User: Which surface of the target does this binder cover? The target is an OsmC family protein from Streptococcus, and the binder is an antibody Fv.

Target sequence: MYQSQIKGDKLYHATSVGYGQAVETFGDTQEGETPMSLLVIALGSCVTMCIQGYYKRYEKKETVQTELAISYDEGHFEFVIEIADDLTEQKKEAILGYVNQFCRVKALLREDLTFTYKLVEKSKVSE

Starting Fv: VH: EVKLEESGGGLVQPGGSMKLSCVASGITFDWYLMSWVRQSPEKGLEWVAEIKIEPQNYATHYAASVKGRFTISRDDSKSSVYLQMNNLRPEDTGIYYCTTRDMFLGILDYWGQGTSLTVSS VL: DIVLTQSPASLAVSLGQRATISCRASESVLAEKINFLNWFQQRPGQPPKLLIYAASQLESGVPARFSGSGSGTDFSLNIHPMEEDDTAMYFCQQSRRLPLTFGGGTKLEIK

Folding the sequences together gives this model.
């Protein structure tokens, strides 16, 4: 079960209290996060955590450095995902299969949405 | 290599107390939920208690059969989890396993070898 | 609490044959398209070892002769072909809701 309290005080402004620090939302991205930008963040975060889960489960790594860029426009989500690892096509398919199976936020979205994923190797920084 | 090593079991009389310890190695301990699971011939495998991590204020949860008698705690600086067991009963007899629990899928991933507790007159 | 009922309690299977173990949950363990139902193997004198998670996914290092199926409330563990090393206790376990619960176990032996 997920619960939150949402308070409104001004036009197109809301403040939430839930499981951590308060989250503030606005009606326009020039002011800050919006309900739509939080949905994009929630999906991007879920995909990131699924990738972390893949590495823990199948690579036995507690950490993996990732950087994820996500955009949404007119029913389409686009992901560009940098992972600090050697990425064969076979491993990319395994990672995306895990994401598709275990991303709970994605499971709540409309089925007619489309998704593209570009997984690329990130330079390993260990200097 | 991940290792969970339990200790502190033994023979104790009904109404007595015992403290179990578990030391973890090979993991970043303060990233894991820690649980105790016990096993007996009569009841099989039974989840006993869980303690969460610091961002969750180390919240604790207990099986109804032990609530009020058992206290789970952890010391992240020692990579250790503990189970203080008070007012022990014969039905608490069994092997006690220390386990990690994955927050994402809820899987009991790593298990220790277990420590035996016998509560008998 | 979610009660898990395993059947049979004991099963003897000839080498090379198929073993099937059933697990039924008193409530659905399905949420957000994930079945929070796992299978463990326990050999004598050892702790439980994860075999299958999310009803059907093999844990890393588990042989492909193990498979899981089912959804919601009804689940099966299948072992084919049966090998001598598969003699053990098998438990289903749910992680949908606290308290975590286990099935009563199935003792699997070579016939």
């Amino acid at each position: 079960m997920y619960q939150s309290q949402i308070k409104g005080d001004k036009l197109y402004h809301a403040t939430s209290v839930g499981y951590g620090q308060a989250v503030e939302t606005f009606g326009d991205t020039q002011e800050g996060e919006t309900p739509m930008s939080l949905l994009v963040i929630a999906l991007g975060s879920c995909v990131t955590m699924c990738i972390q889960g893949y590495y823990k489960r199948y690579e036995k790594k507690e950490t993996v450095q990732t950087e994820l860029a996500i955009s949404y426009d007119e029913g389409h989500f686009e992901f560009v995902i940098e992972i600090a690892d050697d990425l064969t096509e076979q491993k990319k398919e395994a990672i995306l299969g895990y994401v598709n199976q275990f991303c709970r936020v994605k499971a709540l979205l409309r089925e007619d949405l489309t998704f593209t994923y570009k997984l690329v190797e990130k330079s390993k920084v260990s200097e | 290599e991940v290792k969970l090593e339990e200790s502190g079991g033994g023979l104790v009389q009904p109404g007595g107390s015992m403290k179990l310890s578990c030391v973890a190695s090979g993991i970043t301990f303060d990233w894991y939920l820690m649980s105790w699971v016990r096993q007996s011939p009569e009841k099989g495998l039974e989840w006993v208690a869980e303690i969460k991590i610091e961002p969750q204020n180390y919240a604790t949860h207990y099986a109804a059969s032990v609530k009020g008698r058992f206290t789970i705690s952890r010391d992240d600086s020692k990579s250790s989890v503990y189970l203080q067991m008070n007012n022990l009963r014969p039905e608490d007899t069994g092997i006690y396993y220390c386990t990690t629990r994955d927050m994402f899928l809820g899987i009991l991933d790593y298990w220790g070898q277990g420590t035996s507790l016998t509560v008998s007159s | 609490d979610i009660v898990l009922t395993q059947s049979p309690a004991s099963l003897a299977v000839s080498l090379g044959q198929r073993a099937t173990i059933s697990c039924r949950a008193s409530e659905s363990v399905l949420a957000e398209k994930i079945n929070f139902l796992n299978w463990f193997q326990q050999r004598p004198g050892q702790p439980p070892k994860l075999l299958i998670y999310a009803a059907s996914q093999l844990e890393s290092g588990v042989p492909a002769r193990f498979s899981g199926s089912g959804s919601g409330t009804d689940f099966s563990l299948n072992i084919h072909p049966m090998e001598e090393d598969d003699t053990a206790m098998y438990f289903c376990q749910q992680s949908r809701r606290l308290p975590l619960t286990f099935g009563g176990g199935t003792k699997l032996e070579i016939k």

Model: A mostly helical patch, where M49, Y58 and F102 lie among the charged K56, R57 and R104, with E62 in a loop. The structures, and the binding outcomes drawn from them, are all computed rather than measured. Numbering runs sequentially along each chain; H: and L: mark the binder's heavy and light chains, and unprefixed residues are the target's. The baseline is the best design so far.

User: H:T28 hydrogen-bonds to E62, while L:E32 and L:E59 form salt bridges with R104 and R57. Does H:T28K/L:E32W/L:E59S make this binder stickier?

Model: No, it is predicted to be far less sticky, with no reliable placement on the target. Removing acids that face arginines is a plausible cause.

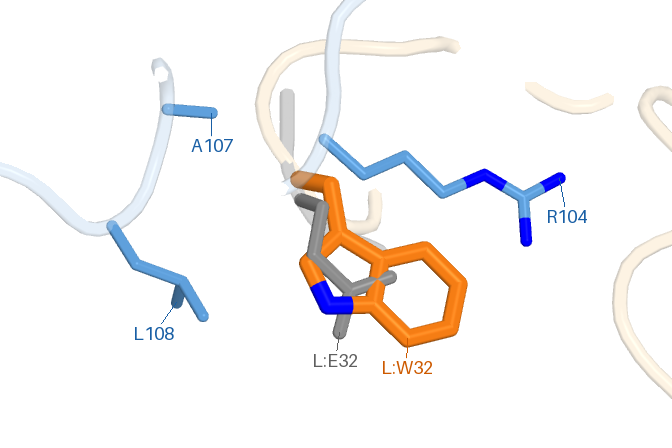
L:E32W near R104, A107 and L108, with the old side chain gray, the new one orange and target residues blue. Here and below, any dashes link polar atoms that lie close in one sampled model; the text counts only contacts that most of the models share.

User: H:D102 forms a salt bridge with K56. Does H:D102H push affinity up or down?

Model: Predicted affinity goes sharply down, and the binding mode becomes uncertain. Histidine is bulkier and mostly neutral, so it probably cannot replace a short acid beside lysine.

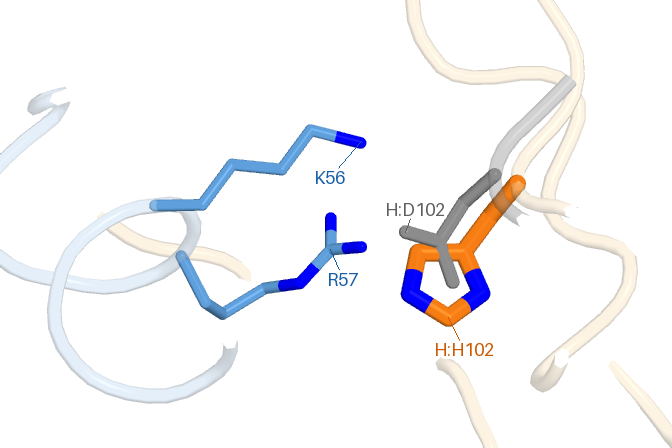
H:D102H overlaid on the earlier pose, with K56 and R57.

User: Can I order H:D102N/H:F104V/H:D109Q/L:S60P without losing binding? Both aspartates pair with K56, H:D109 also with R57; H:F104 contacts M49 and C50, and L:S60 grazes R57, Y58 and K60.

Model: No, binding is expected to drop steeply, and no convincing complex forms. Amides lack the aspartates' charge, which may matter, though the other mutations could contribute.

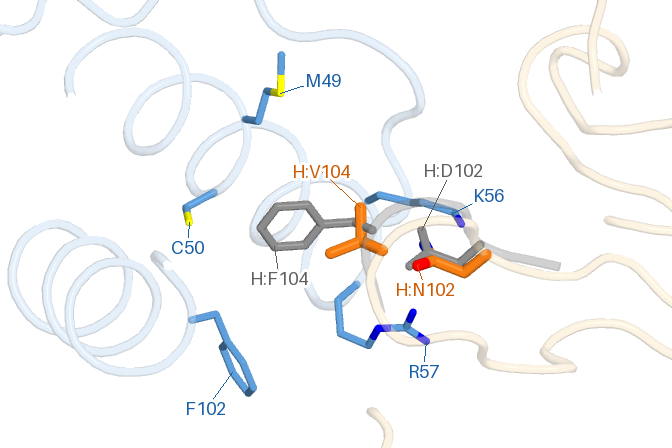
H:F104V and H:D102N on the earlier pose, with M49, C50, K56, R57 and F102.

User: L:Q57 rests against Q101. Does L:Q57T make the binder stickier?

Model: Yes, stickier in the prediction, and it becomes the baseline. The threonine hydrogen-bonds to Q101 and contacts F102, while L:S60 settles against Y58. A short side chain with both hydroxyl and methyl seems to suit this half-polar spot.

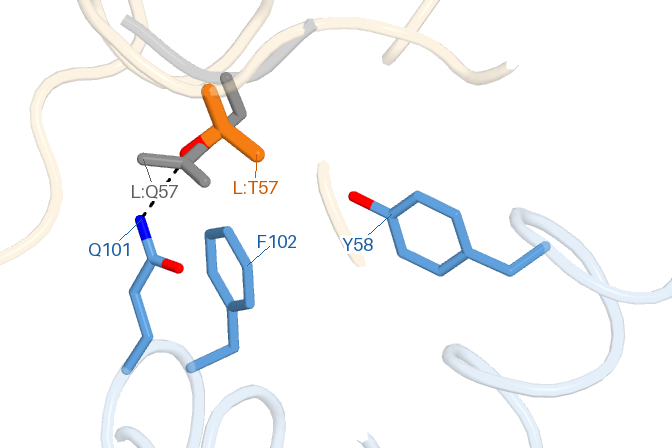
L:Q57T with Y58, Q101 and F102.

User: H:I27 brushes E62, H:D102 pairs with K56, and L:A54 lies against F102. Which way does H:I27V/H:D102Q/L:A54V move affinity?

Model: Far down, by prediction, leaving no dependable pose. Losing the aspartate could suffice, and valine might also crowd F102.

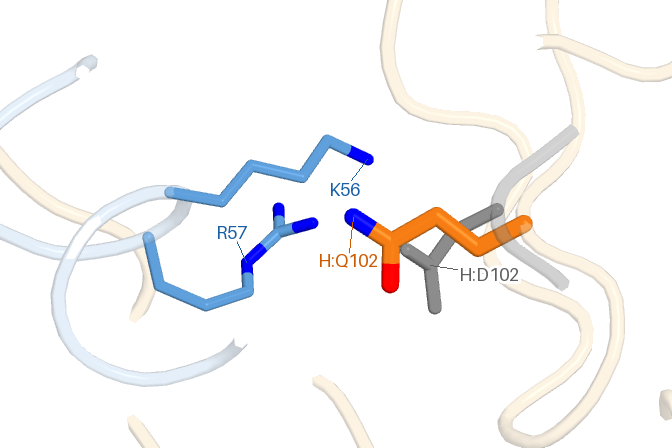
H:D102Q superimposed on the earlier pose, beside K56 and R57.

User: Is H:W31K/H:I107Y/L:I34W/L:Y53Q safe to order? H:W31 touches E62 and T63, H:I107 touches R57, and L:I34 touches F102 and R104. L:Y53 contacts F102 and hydrogen-bonds to Y58.

Model: No, modelled binding falls heavily, and the Fv's position is unresolved. Reshaping two of F102's neighbours may spoil the packing there.

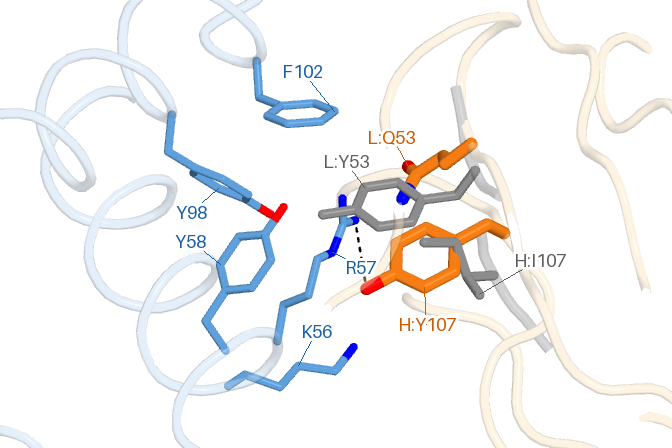
L:Y53Q and H:I107Y with K56, R57, Y58, Y98 and F102.

User: H:F104 now contacts C50 and F102, L:K33 contacts A107 and pairs with E111, and L:I34 meets F102 and R104. Is H:F104I/L:K33R/L:I34K stickier?

Model: No, it is computed to be much less sticky, without a trustworthy pose. One suspect is the new lysine, a positive charge next to R104.

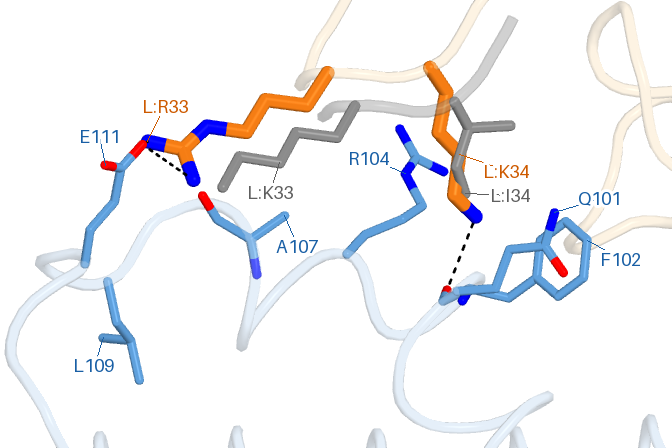
L:I34K and L:K33R with F102, R104, A107 and E111.

User: What's your opinion of H:T28F/H:F104N/H:D109Y, up or down? The original residues bond to E62, pack against C50 and F102, and pair with K56 and R57, respectively.

Model: Down a long way in the prediction, with no clear docking. A hydroxyl, a hydrophobic ring and an acid vanish together, so the blame cannot be assigned.

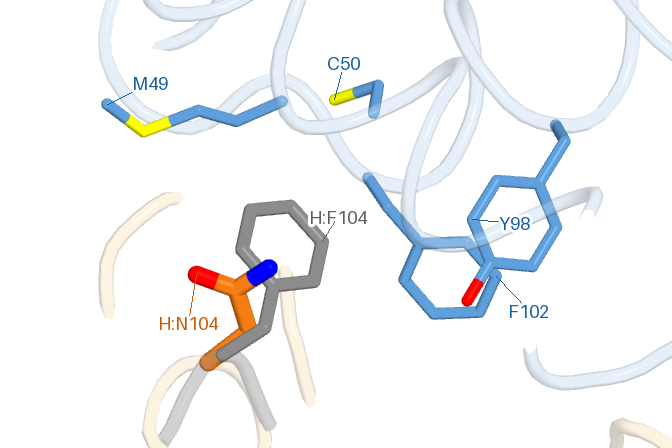
H:F104N placed on the earlier pose, with M49, C50, Y98 and F102.

User: Can I order H:I27L/H:D102E/L:I34P/L:Y53A without worry? H:I27 skims E62, H:D102 pairs with K56, and L:I34 and L:Y53 flank F102, also reaching R104 and Y58 respectively.

Model: No, predicted binding drops greatly, and the complex is ill-defined. Glutamate keeps the charge, but its length might not fit; proline and alanine may also strip packing from F102.

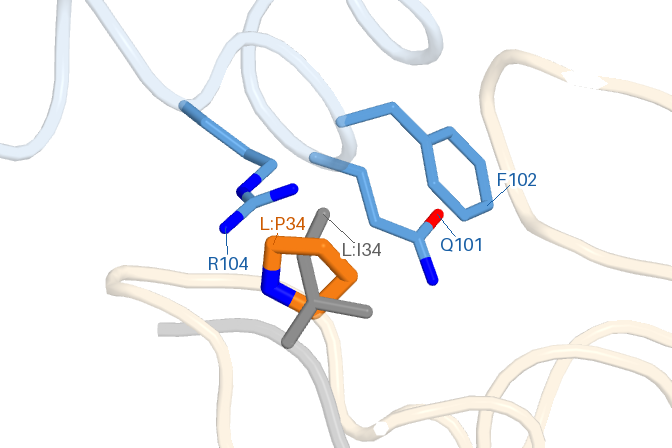
L:I34P with Q101, F102 and R104.

User: H:Y32 touches K56 and hydrogen-bonds to E62, which H:I27 grazes; H:D102 and H:D109 pair with the basic K56/R57 patch. Does H:I27P/H:Y32F/H:D102R/H:D109E add stickiness?

Model: No, the forecast is far weaker binding, with no settled orientation. Arginine probably repels that patch, and phenylalanine has no hydroxyl to offer E62.

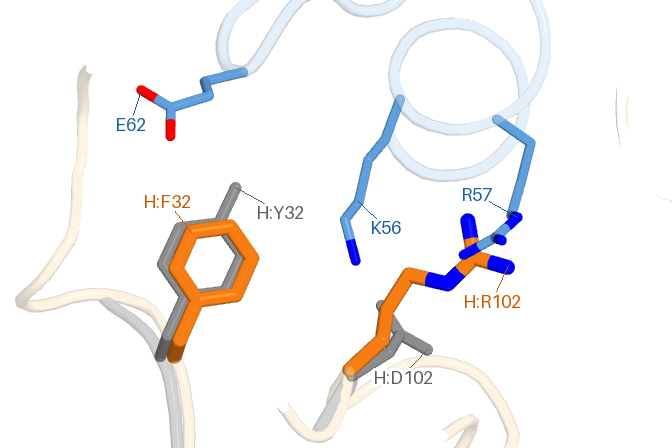
H:Y32F and H:D102R laid over the earlier pose, with K56, R57 and E62.

User: Up or down for H:T28I/H:F104L/L:T57I? The threonines hydrogen-bond to E62 and Q101, and H:F104 sits against C50 and F102.

Model: Steeply down, as modelled, and the pose is unreliable. Isoleucine is branched like threonine but lacks its hydroxyl, which may hurt at either site.

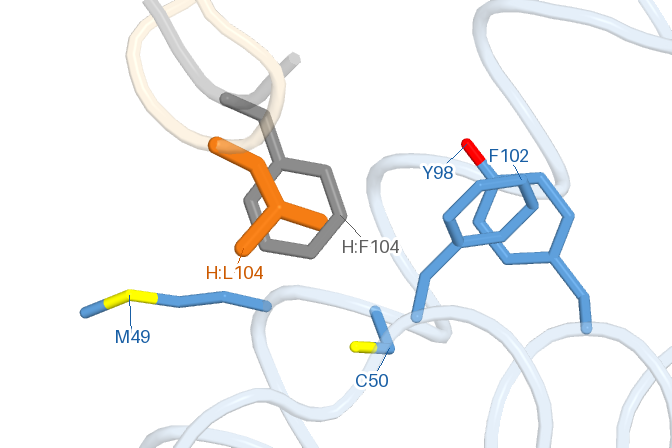
H:F104L with M49, C50, Y98 and F102.

User: Could I safely order H:I27L/H:T28H/H:F104A? H:I27 just reaches E62, H:T28 bonds to it, and H:F104 contacts C50 and F102.

Model: No, a large loss is predicted, with no credible placement. Alanine may leave a gap, and histidine may disturb the bonding to E62.

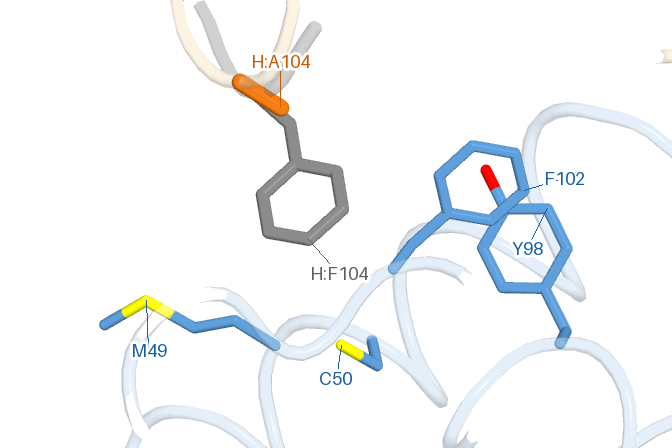
H:F104A mapped onto the earlier pose, with M49, C50, Y98 and F102.

User: H:K52 and H:I53 make no lasting target contact, while H:F104 touches C50 and F102. Does H:K52G/H:I53L/H:F104M make it stickier?

Model: Yes, this mutant is predicted to be stickier and becomes the baseline. H:M104 lies against M49, and the other two still make no steady contact. Flexible methionine may fit better, or the others may act indirectly. L:Y53's hydrogen bond and L:S60's packing with Y58 are both lost, so contacts alone don't explain the gain.

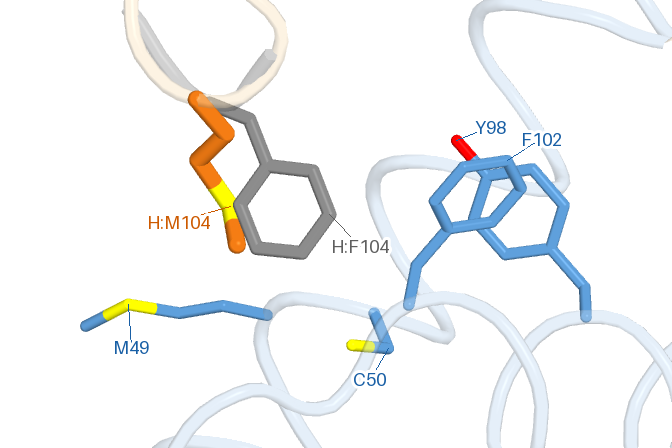
H:F104M with M49, C50, Y98 and F102.

User: H:I107 touches R57, H:D109 pairs with K56 and R57, and L:A54 meets F102. Does H:I107M/H:D109Y/L:A54I raise or lower affinity?

Model: It lowers predicted affinity greatly, and no firm pose emerges. Lost salt bridges or crowding at F102 could each be responsible.

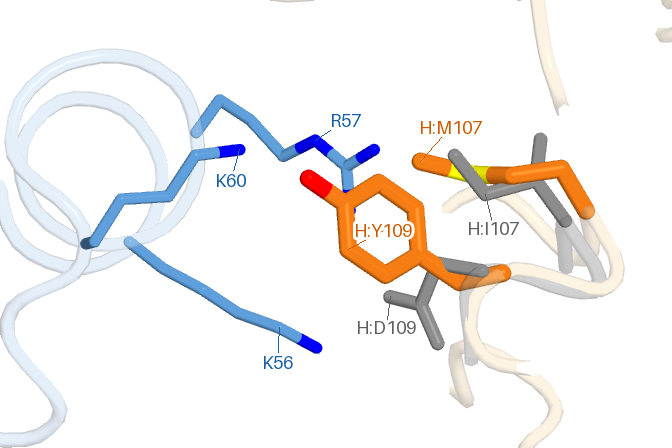
H:D109Y and H:I107M overlaid on the earlier pose, with K56, R57 and K60.

User: Can I order H:W31L/H:R101I/H:M103Q/L:I34V without losing binding? H:W31 contacts E62 and T63, L:I34 contacts F102 and R104, and the other two have no persistent target contact.

Model: Yes, binding is predicted to improve, making this the baseline. H:L31 keeps the E62 contact, L:V34 keeps both partners, and H:Y32 regains packing against K56. H:I101 and H:Q103 make no steady contact. Removing an arginine might help against this basic surface, but no mutation can be credited alone.

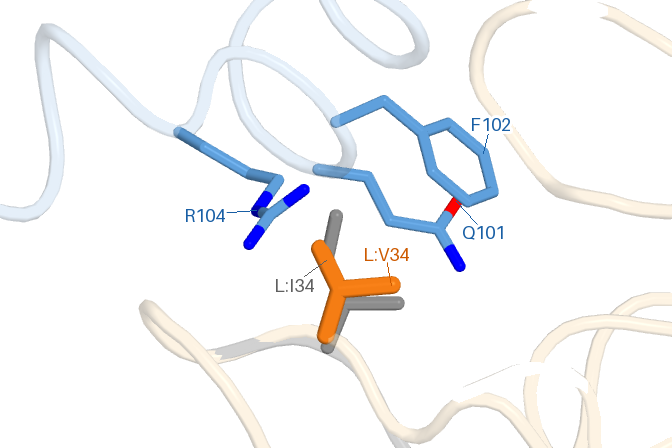
L:I34V with Q101, F102 and R104.

User: H:D102 now only grazes K56 and R57, as H:I27 does E62 and L:A31 does R104; L:T57 hydrogen-bonds to Q101. Is H:I27P/H:D102V/L:A31L/L:T57I stickier?

Model: No, far less sticky by prediction, with the docking in doubt. The lost threonine hydroxyl may matter, and so may the aspartate's charge, even at a distance.

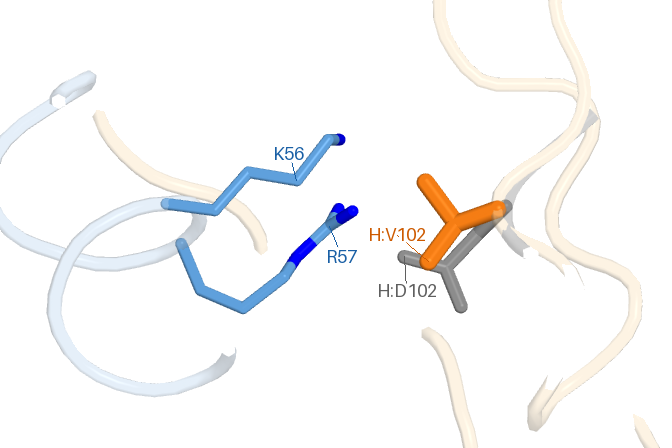
H:D102V set onto the earlier pose, with K56 and R57.

User: Which design comes out best?

Model: The one carrying H:W31L/H:K52G/H:I53L/H:R101I/H:M103Q/H:F104M/L:I34V/L:Q57T. It is predicted to bind far better than the start, with a confidently modelled interface.

Final Fv: VH: EVKLEESGGGLVQPGGSMKLSCVASGITFDLYLMSWVRQSPEKGLEWVAEIGLEPQNYATHYAASVKGRFTISRDDSKSSVYLQMNNLRPEDTGIYYCTTIDQMLGILDYWGQGTSLTVSS VL: DIVLTQSPASLAVSLGQRATISCRASESVLAEKVNFLNWFQQRPGQPPKLLIYAASTLESGVPARFSGSGSGTDFSLNIHPMEEDDTAMYFCQQSRRLPLTFGGGTKLEIK

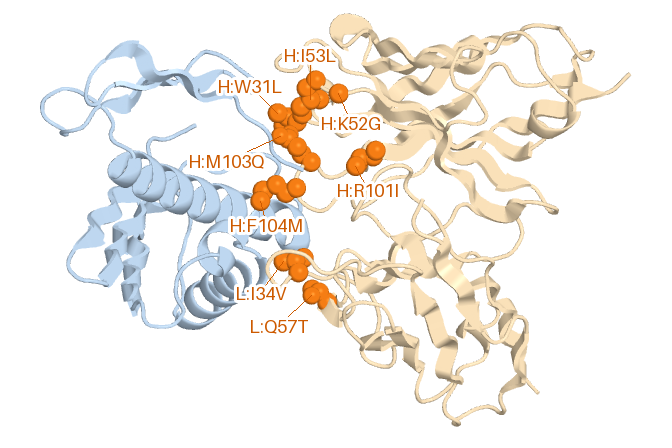
The final complex, with the target pale blue, the binder pale orange and side chains that differ from the start as orange spheres.

User: So what does this target want from a binder?

Model: The predictions favor acids facing its basic residues: H:D109 at K56 and R57, L:E59 at R57 and K60, and L:E32 at R104, with L:K33 opposite E111. They also favor keeping H:D102, although its salt bridge fades.

Around F102, the best model has nonpolar packing from H:L105, L:V34, L:Y53 and L:A54, with H:M104 against M49 and L:F36 against R104. Hydroxyl-bearing residues serve the polar sites: H:T28 and H:Y32 at E62, and L:T57 at Q101.

The predictions argue against removing those acids or hydroxyls, adding positive charge near the basic residues, or enlarging L:34 and L:54. Only H:D102H and L:Q57T appear as lone mutations, so the other preferences are inferred from combinations and contacts.